# Editing a helical minibinder against a sulfurtransferase

A loop glutamate, with an aspartate right beside it, is the landmark of this site on a gammaproteobacterial sulfurtransferase. Nearby lie hydrophobic side chains on short strands and a helix bordered by more acidic residues. Our 93-residue minibinder faces this surface with its second and third helices.

Target sequence: MIIPASDLITAAKSNCDCLDHVQAKLFFDRNEDTIVIDVREPKEAESSKLKESVNIPRGLLEMKIMDICDKHDAPILVHCKTGGRASLSANTLQIMGYSNVHVIVADYDDLKMTFG

Starting binder: SGEGEAELQRAVEAGKREVLAALAALPSNEEKVHWLARMIKEHVHKIFDLLQKDEMSEEDEFRKEHYKRMKSFFYAQKDIVKAELAAERAAAQ

Predicted structure:
């Protein structure tokens, strides 16, 4: 039996603190040293990115994240286009030991409009 | 190499002294927390910029390690200052 991607993403979301774009902005404003990770592919980020984000494509996240952040309880927001890739990424970060990871589940265009 | 590590350690120690001096010049623990948070974010972006390179030179690796150690120092200082700020607020009640 092959597990559908939607089931895998649903399971990942159930293990994460999921925020919509408004909640994410509030979290970002309240936690001044929040690291915002965009796990989309580079071409997506080249087209449009949040000013505050660093782009680490999902496929490279595990290999690069410790260079960006090695403090286990640092506040981290993870986003992609809609939240699926971000949810899977956050589960990986939690397995690695990051304890303060939050997933933005929102359409990127809404997220961009909220963050400016 | 051992020479590269010694050079890195000297640069980091000089940077730490500059950070402590900068913190001492700030007027409040609230301003210190804000400044440290900004330094953390700036160093995150500096490291990110280096990681975008196809090939990292020895100088790039030195800079990356320097930024990483300074970022760790900023986090440690921020924890200390936040504890001092919490104590101030408790005493003011």
């Amino acid at each position: 039996m092959i597990i559908p991607a939607s089931d895998l993403i649903t399971a990942a979301k159930s293990n994460c603190d999921c925020l919509d774009h408004v909640q994410a902005k509030l979290f970002f404003d309240r936690n001044e040293d929040t690291i915002v990770i965009d796990v989309r592919e580079p071409k997506e980020a080249e087209s449009s990115k949040l000013k505050e984000s660093v782009n680490i494509p999902r496929g490279l996240l595990e290999m690069k994240i410790m260079d960006i952040c090695d403090k286990h309880d640092a506040p981290i927001l993870v986003h992609c286009k809609t939240g699926g890739r971000a949810s899977l990424s956050a589960n990986t970060l939690q397995i690695m030991g990051y304890s303060n990871v939050h997933v933005i589940v929102a359409d990127y265009d809404d997220l961009k409009m909220t963050f400016g | 190499s051992g020479e590269g590590e010694a050079e890195l350690q000297r640069a980091v120690e000089a940077g730490k002294r500059e950070v402590l001096a900068a913190l001492a010049a700030l007027p409040s623990n609230e301003e210190k927390v804000h400044w440290l948070a900004r330094m953390i974010k700036e160093h995150v972006h500096k490291i990110f910029d280096l990681l975008q390179k196809d090939e990292m030179s020895e100088e790039d690796e030195f800079r990356k390690e320097h930024y990483k150690r300074m970022k760790s120092f900023f986090y440690a200082q921020k924890d200390i200052v936040k504890a001092e700020l919490a104590a101030e607020r408790a005493a003011a009640q």

That acidic pair is the target's Glu32 and Asp33. All the structures here, and every verdict on binding, come from computation rather than measurement. Each step edits the binder's parent sequence, meaning the best design so far, and is compared with it.

## Step 1: L51Y, K64R, S72A, D79R

Binder Leu51 rests on target Asp67 and Ile68, and Ser72 only grazes target Asp70. Binder Lys64 and Asp79 form salt bridges to target Asp67 and Lys71, respectively. With these edits, the predicted association seems to deteriorate sharply.

No reliable pose emerges. Arg79 may repel the target's Lys71, or tyrosine may be too bulky at 51, but we cannot separate the causes.

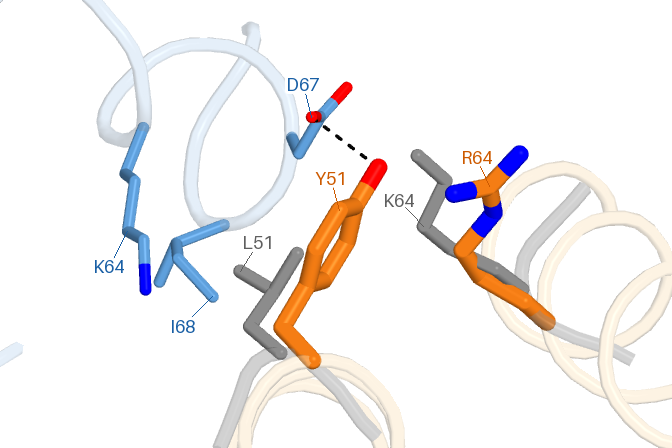
L51Y and K64R near target Lys64, Asp67 and Ile68, with old side chains in gray, new ones in orange and target residues in blue. Dashes in these pictures mark polar contacts in a single prediction; the discussion ignores those that don't recur across predictions.

## Step 2: H34K, K41R

On helix 2, His34 hydrogen-bonds to target Glu32, while Lys41 bonds to that residue's backbone and lies against Glu32 and Asp33. The pair may leave the binder about equal to the parent sequence in predicted affinity.

Both new side chains touch Glu32 without those hydrogen bonds, and Arg41 also reaches target Phe28. The added packing perhaps offsets the losses. Neither edit is kept.

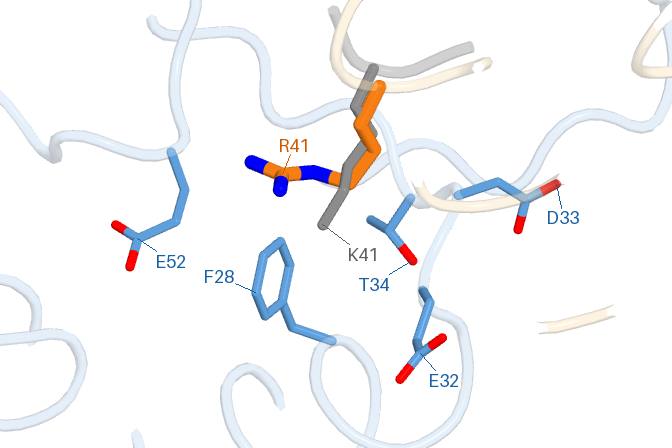
K41R beside target Phe28, Glu32, Asp33 and Glu52.

## Step 3: H34K

Now His34, the partner of target Glu32, changes on its own. The computed result is a binder likely looser than the parent sequence.

Lys34 touches Glu32 without hydrogen-bonding, and binder Lys41 loses its packing on Glu32 and Asp33. Opposite charge apparently cannot replace a well-placed imidazole. The comparison also suggests that Arg41 was compensating in step 2.

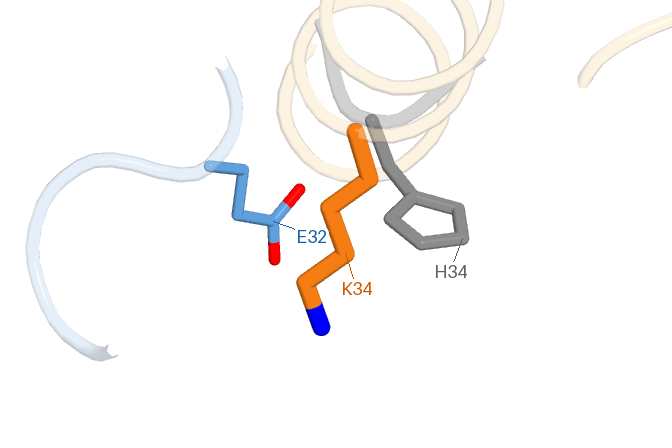
H34K next to target Glu32.

## Step 4: H34Y, K41T, H45L, S72R

His34 and Lys41 both engage target Glu32, His45 lies on target Glu52, and Ser72 brushes target Asp70. For the modelled complex, this combination reduces affinity.

Arg72 gains a salt bridge to Asp70, but helix 2 gives up ground. Tyr34 packs without a hydrogen bond, Thr41 keeps only the backbone bond, and Leu45 leaves Glu52 and scarcely reaches target Val54. Those losses plausibly outweigh the new ion pair.

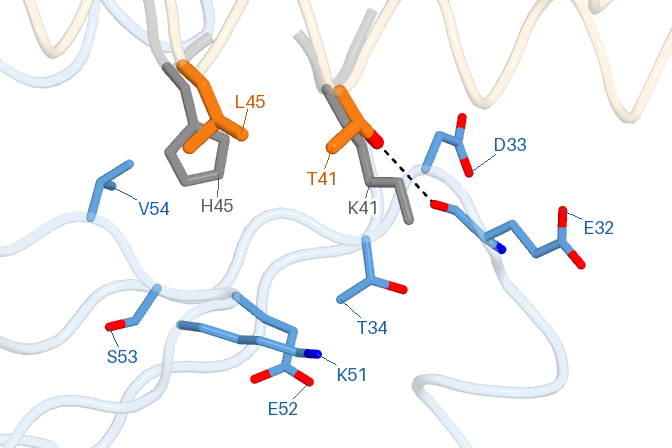
K41T and H45L near target Glu32, Asp33, Glu52 and Val54.

## Step 5: H45F

His45 packs against target Glu52, in the loop just before a strand. With H45F, the predicted association seems to improve.

Phe45 keeps that contact and extends onto target Val54, while binder Lys41 picks up a salt bridge to Glu52. A somewhat larger, nonpolar ring probably covers the valine better. H45F joins the parent sequence.

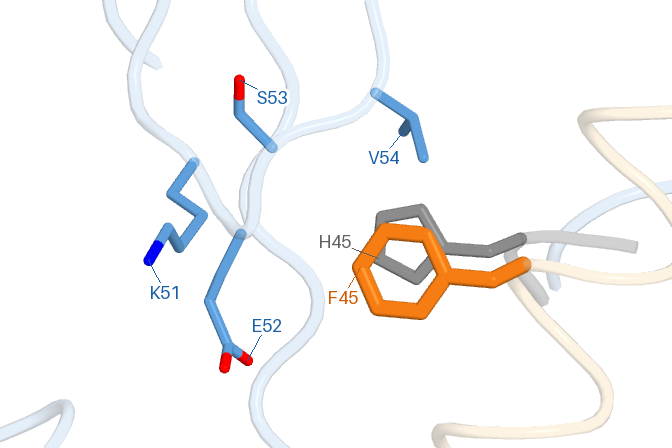
H45F alongside target Glu52, Ser53 and Val54.

## Step 6: F48E

One helical turn along, Phe48 lies across target Val54, Asn55 and Ile68. F48E may render the binder far less potent than the parent sequence, by the prediction.

The model no longer settles on a pose. In this background, exchanging the ring for a carboxylate presumably uncovers the hydrophobic patch and puts a charge where it is costly to bury.

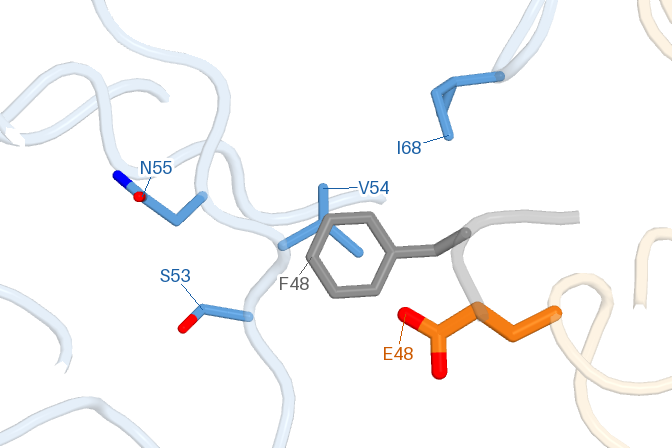
F48E laid onto the earlier design's pose, near target Val54, Asn55 and Ile68.

## Step 7: R38M, K41P

Arg38 has only a glancing contact with target Glu32. Lys41 bonds to the Glu32 backbone, touches Asp33 and pairs with Glu52. The prediction is a binder much looser than the parent sequence.

Met38 stays peripheral, and Pro41 hardly reaches the acidic loop. Small packing gains by binder Val44 and Phe45 do not compensate. Proline is the natural suspect, since it removes the lysine's interactions and tends to distort a helix, though it is not tested alone.

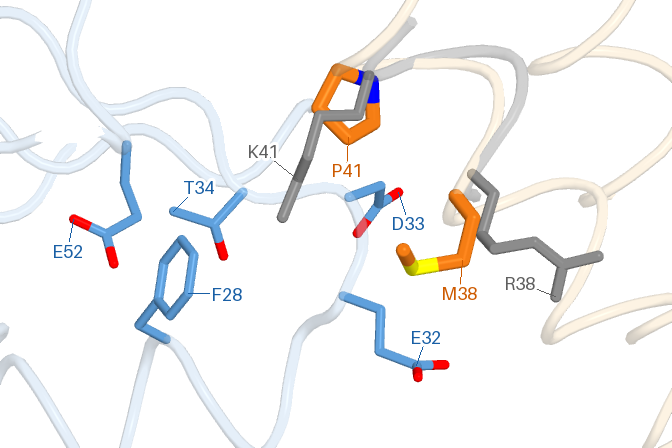
K41P and R38M near target Glu32, Asp33 and Glu52.

## Step 8: H34F

His34 still supplies its hydrogen bond to target Glu32. In the computed complex, H34F is a strongly affinity-reducing change.

Phe34 packs on the glutamate but has no donor to offer, and binder Lys41 loses its salt bridge to target Glu52, despite a little extra packing elsewhere. Lysine, tyrosine and phenylalanine all miss the bond at 34, which suggests that histidine's geometry matters as well as its polarity.

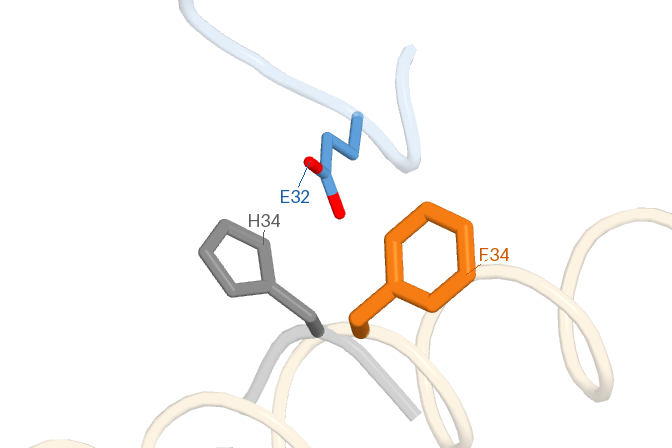
H34F next to target Glu32.

## Step 9: A37Y, R38Y, F45W, K68I

Ala37 sits against target Glu32 and Asp33, with Arg38 at the fringe. Phe45 covers target Glu52 and Val54, and Lys68 pairs with target Asp67. With these edits, the modelled association seems to deteriorate severely.

There is no dependable pose to inspect. Three large aromatics may crowd the helix 2 face, and isoleucine cannot sustain the salt bridge, but the blame cannot be divided.

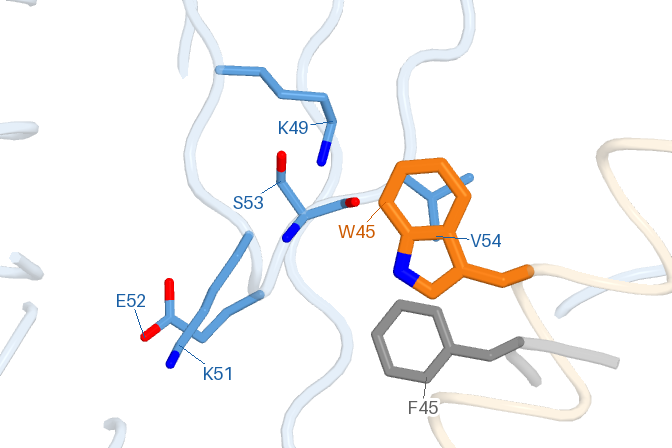
F45W beside target Glu52, Ser53 and Val54.

## Step 10: K71E, S72R

On helix 3, binder Lys71 hydrogen-bonds to the backbone of target Ile68 and pairs with Asp70, which Ser72 merely skims. The edits may render the binder more potent than the parent sequence in predicted binding.

Arg72 takes over the salt bridge to Asp70, while Glu71 makes only faint contacts. Binder Tyr75 gains packing on target Cys69, although Lys41 loses its backbone hydrogen bond. Position 72 may offer a better approach to Asp70, but neither edit is isolated. Both are carried forward.

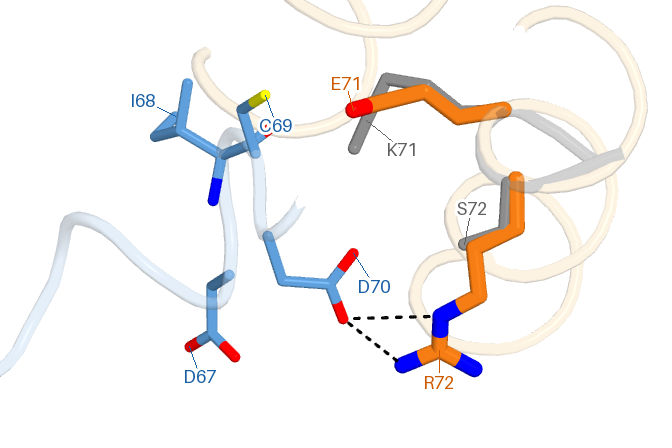
K71E and S72R near target Ile68, Cys69 and Asp70.

## Step 11: A21R, A37N, V44I, F48E

Ala21, on helix 1, has no lasting target contact. Ala37 touches target Glu32 and Asp33, Val44 touches Ile35, and Phe48 covers Val54, Asn55 and Ile68. The computed outcome is a binder likely tighter than the parent sequence.

Asn37 adds a hydrogen bond to Glu32, and Ile44 spans Ile35 and Ile68. Glu48 lies on Val54 and bonds to the Asn55 backbone, while Arg21 stays clear of the interface. Binder Lys41 regains its bond to the Glu32 backbone but loses Glu52, and Leu51 now packs on target Lys64.

Recall that F48E alone fared very badly in step 6. Perhaps Ile44 now covers Ile68 in the ring's place, though the background differs in other ways too. All four edits enter the parent sequence.

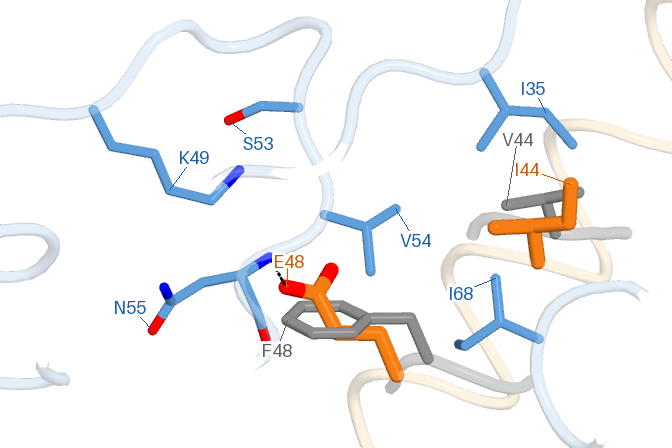
F48E and V44I near target Ile35, Val54, Asn55 and Ile68.

## Step 12: I44V, E48P, L51F, R72K

Ile44 spans target Ile35 and Ile68, Glu48 engages Val54 and Asn55, and Arg72 pairs with Asp70. Leu51 nestles against target Lys64, Asp67 and Ile68, with a backbone hydrogen bond to Lys64. This set is predicted to reduce affinity greatly.

The model finds no convincing pose. Proline could disrupt helix 2, and the edits on either side of it may spoil the fit around Ile68.

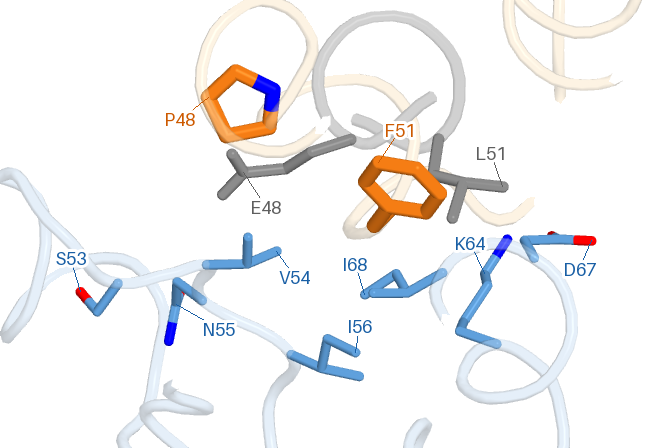
L51F and E48P near target Val54, Asn55, Lys64, Asp67 and Ile68.

## Step 13: N37S, F45H, E48S, Y67H

Asn37 bonds to target Glu32, Phe45 covers Glu52, Ser53 and Val54, and Glu48 bonds to the Asn55 backbone. Binder Tyr67 has no persistent contact. With these edits, the predicted association seems to weaken markedly.

Both serines keep some packing but lose the hydrogen bonds, probably for lack of reach. His45 bonds to the Glu52 backbone yet gives up Ser53 and Val54, and His67 remains uninvolved. The loss is likely spread along helix 2.

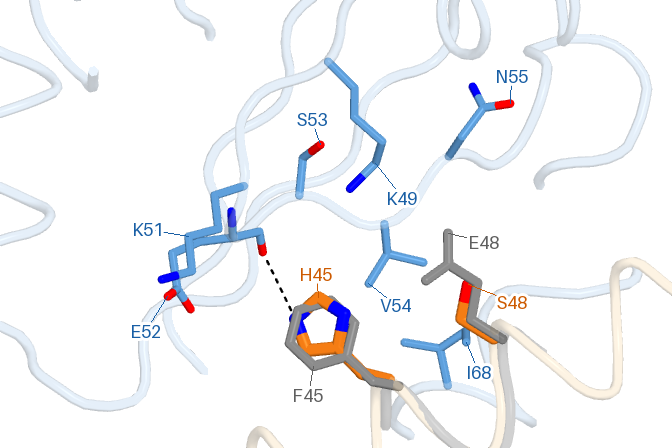
F45H and E48S near target Glu52, Ser53, Val54 and Asn55.

## Step 14: K78A

Lys78 reaches from helix 3 to form a salt bridge with target Asp33. K78A may leave the binder less potent than the parent sequence, according to the model.

Ala78 makes no sustained contact, and binder Lys82 pairs with Asp33 instead. The substitute seems not to make up the loss, so the placement of the charge probably matters.

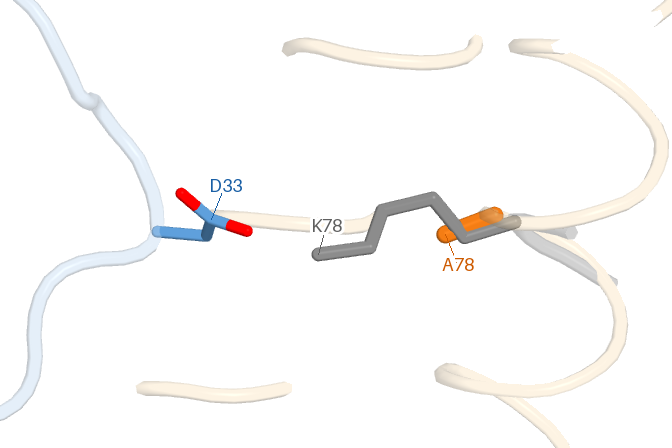
K78A near target Asp33.

## Step 15: L51G

Leu51 packs against target Lys64, Asp67 and Ile68 and makes its backbone bond to Lys64. The prediction is a binder likely looser than the parent sequence.

Gly51 retains only a trace of contact with Lys64. Removing the side chain uncovers this end of the patch, and glycine may also loosen the helix.

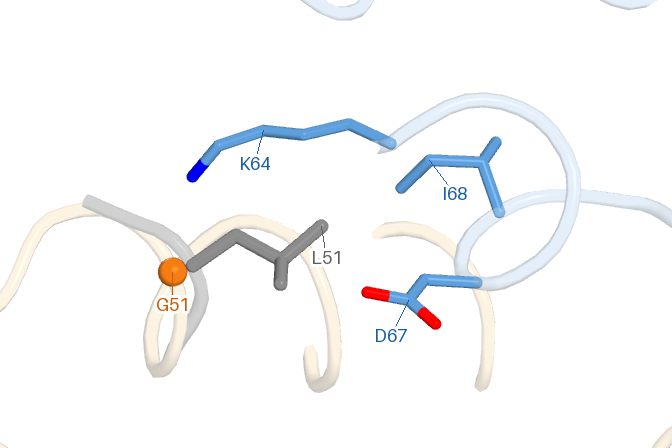
L51G near target Lys64, Asp67 and Ile68.

## Step 16: K41I, E48Q, E71D, D79Q

Lys41 holds the target's Glu32 backbone and Asp33, and Glu48 meets Val54 and Asn55. Glu71 is marginal, while Asp79 pairs with target Lys71. In the modelled complex, the combination lowers affinity steeply.

No trustworthy pose results. Isoleucine lacks lysine's donor, glutamine at 79 cannot form a salt bridge, and a neutral amide at 48 may suit Asn55 less well. Any of these could contribute.

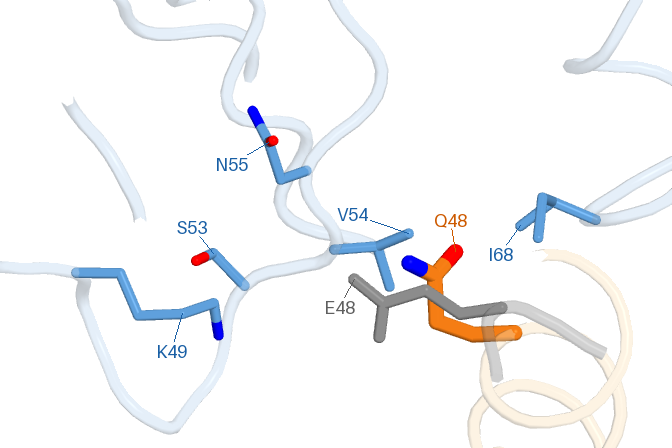
E48Q beside target Val54, Asn55 and Ile68.

## Step 17: F45R, E48W, E71L, D79E

Phe45 and Glu48 together cover the target from Glu52 to Asn55. Glu71 lightly touches target Asp67, Ile68 and Cys69, and Asp79 holds target Lys71. With these edits, the computed association seems to deteriorate drastically.

Again the pose is unresolved. A charged group at 45 and a bulky indole at 48 may fit poorly over Val54, but without contacts that remains conjecture.

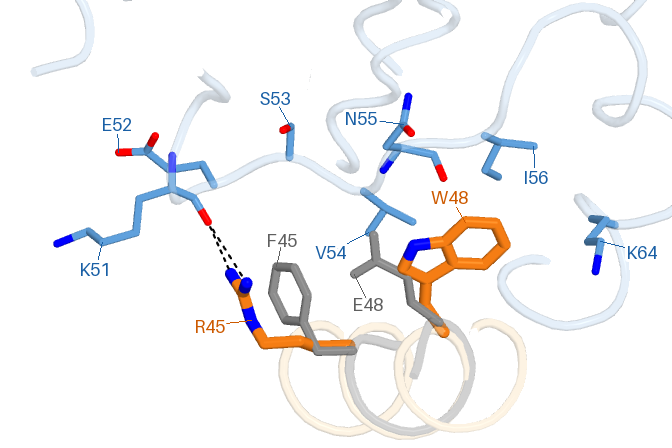
E48W and F45R near target Glu52, Ser53, Val54 and Asn55.

## Step 18: L51E

Leu51 supplies a nonpolar surface to target Lys64, Asp67 and Ile68. L51E may make the binder far weaker than the parent sequence in predicted affinity.

No pose is well supported. A carboxylate here would face both hydrophobic Ile68 and the like charge of Asp67, which could explain why it fares worse than glycine.

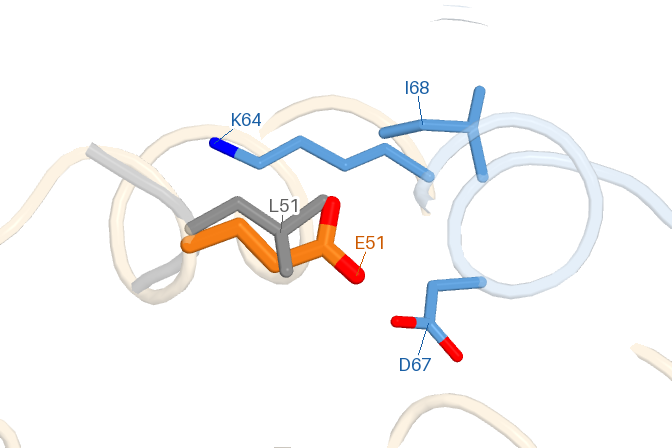
L51E laid onto the earlier design's pose, near target Lys64, Asp67 and Ile68.

## What this target wants from a binder

The best design is the one from step 11, carrying A21R, A37N, V44I, H45F, F48E, K71E and S72R. It is predicted to bind far better than the starting binder, with a confidently modelled interface.

Final binder: SGEGEAELQRAVEAGKREVLRALAALPSNEEKVHWLNRMIKEHIFKIEDLLQKDEMSEEDEFRKEHYKRMERFFYAQKDIVKAELAAERAAAQ

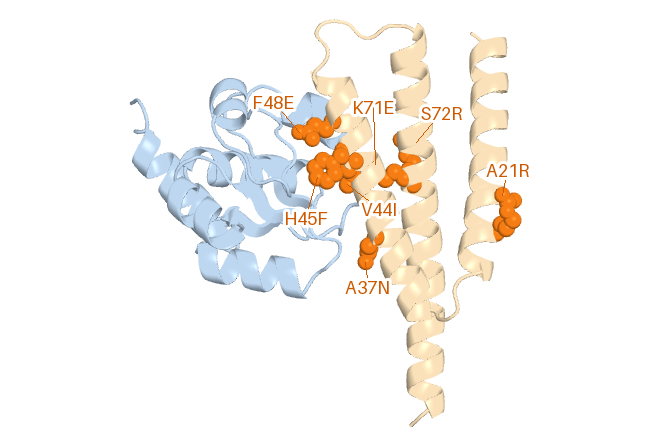
The whole final complex, with the target in pale blue, the binder in pale orange and side chains that differ from the start as orange spheres.

Around target Glu32, the predictions favor precisely placed hydrogen-bond donors on the binder: His34, Asn37 and Lys41. Further along helix 2 they favor nonpolar packing, with Phe45 over target Val54, and Ile44, Ile47 and Leu51 around target Ile68. Glu48 can bond to the target's Asn55 backbone, but it is favored only in company with other edits.

On helix 3, the favored design offers complementary charges. Binder Lys64 and Lys68 meet target Asp67, Arg72 meets Asp70, Lys78 meets Asp33, and Asp79 meets target Lys71, with binder Tyr75 packing alongside.

Single edits argue against lysine or phenylalanine at 34, glycine or glutamate at 51, and alanine at 78. Prolines in helix 2 and clusters of bulky aromatics also look unfavorable in the predictions, though that evidence comes only from combined edits.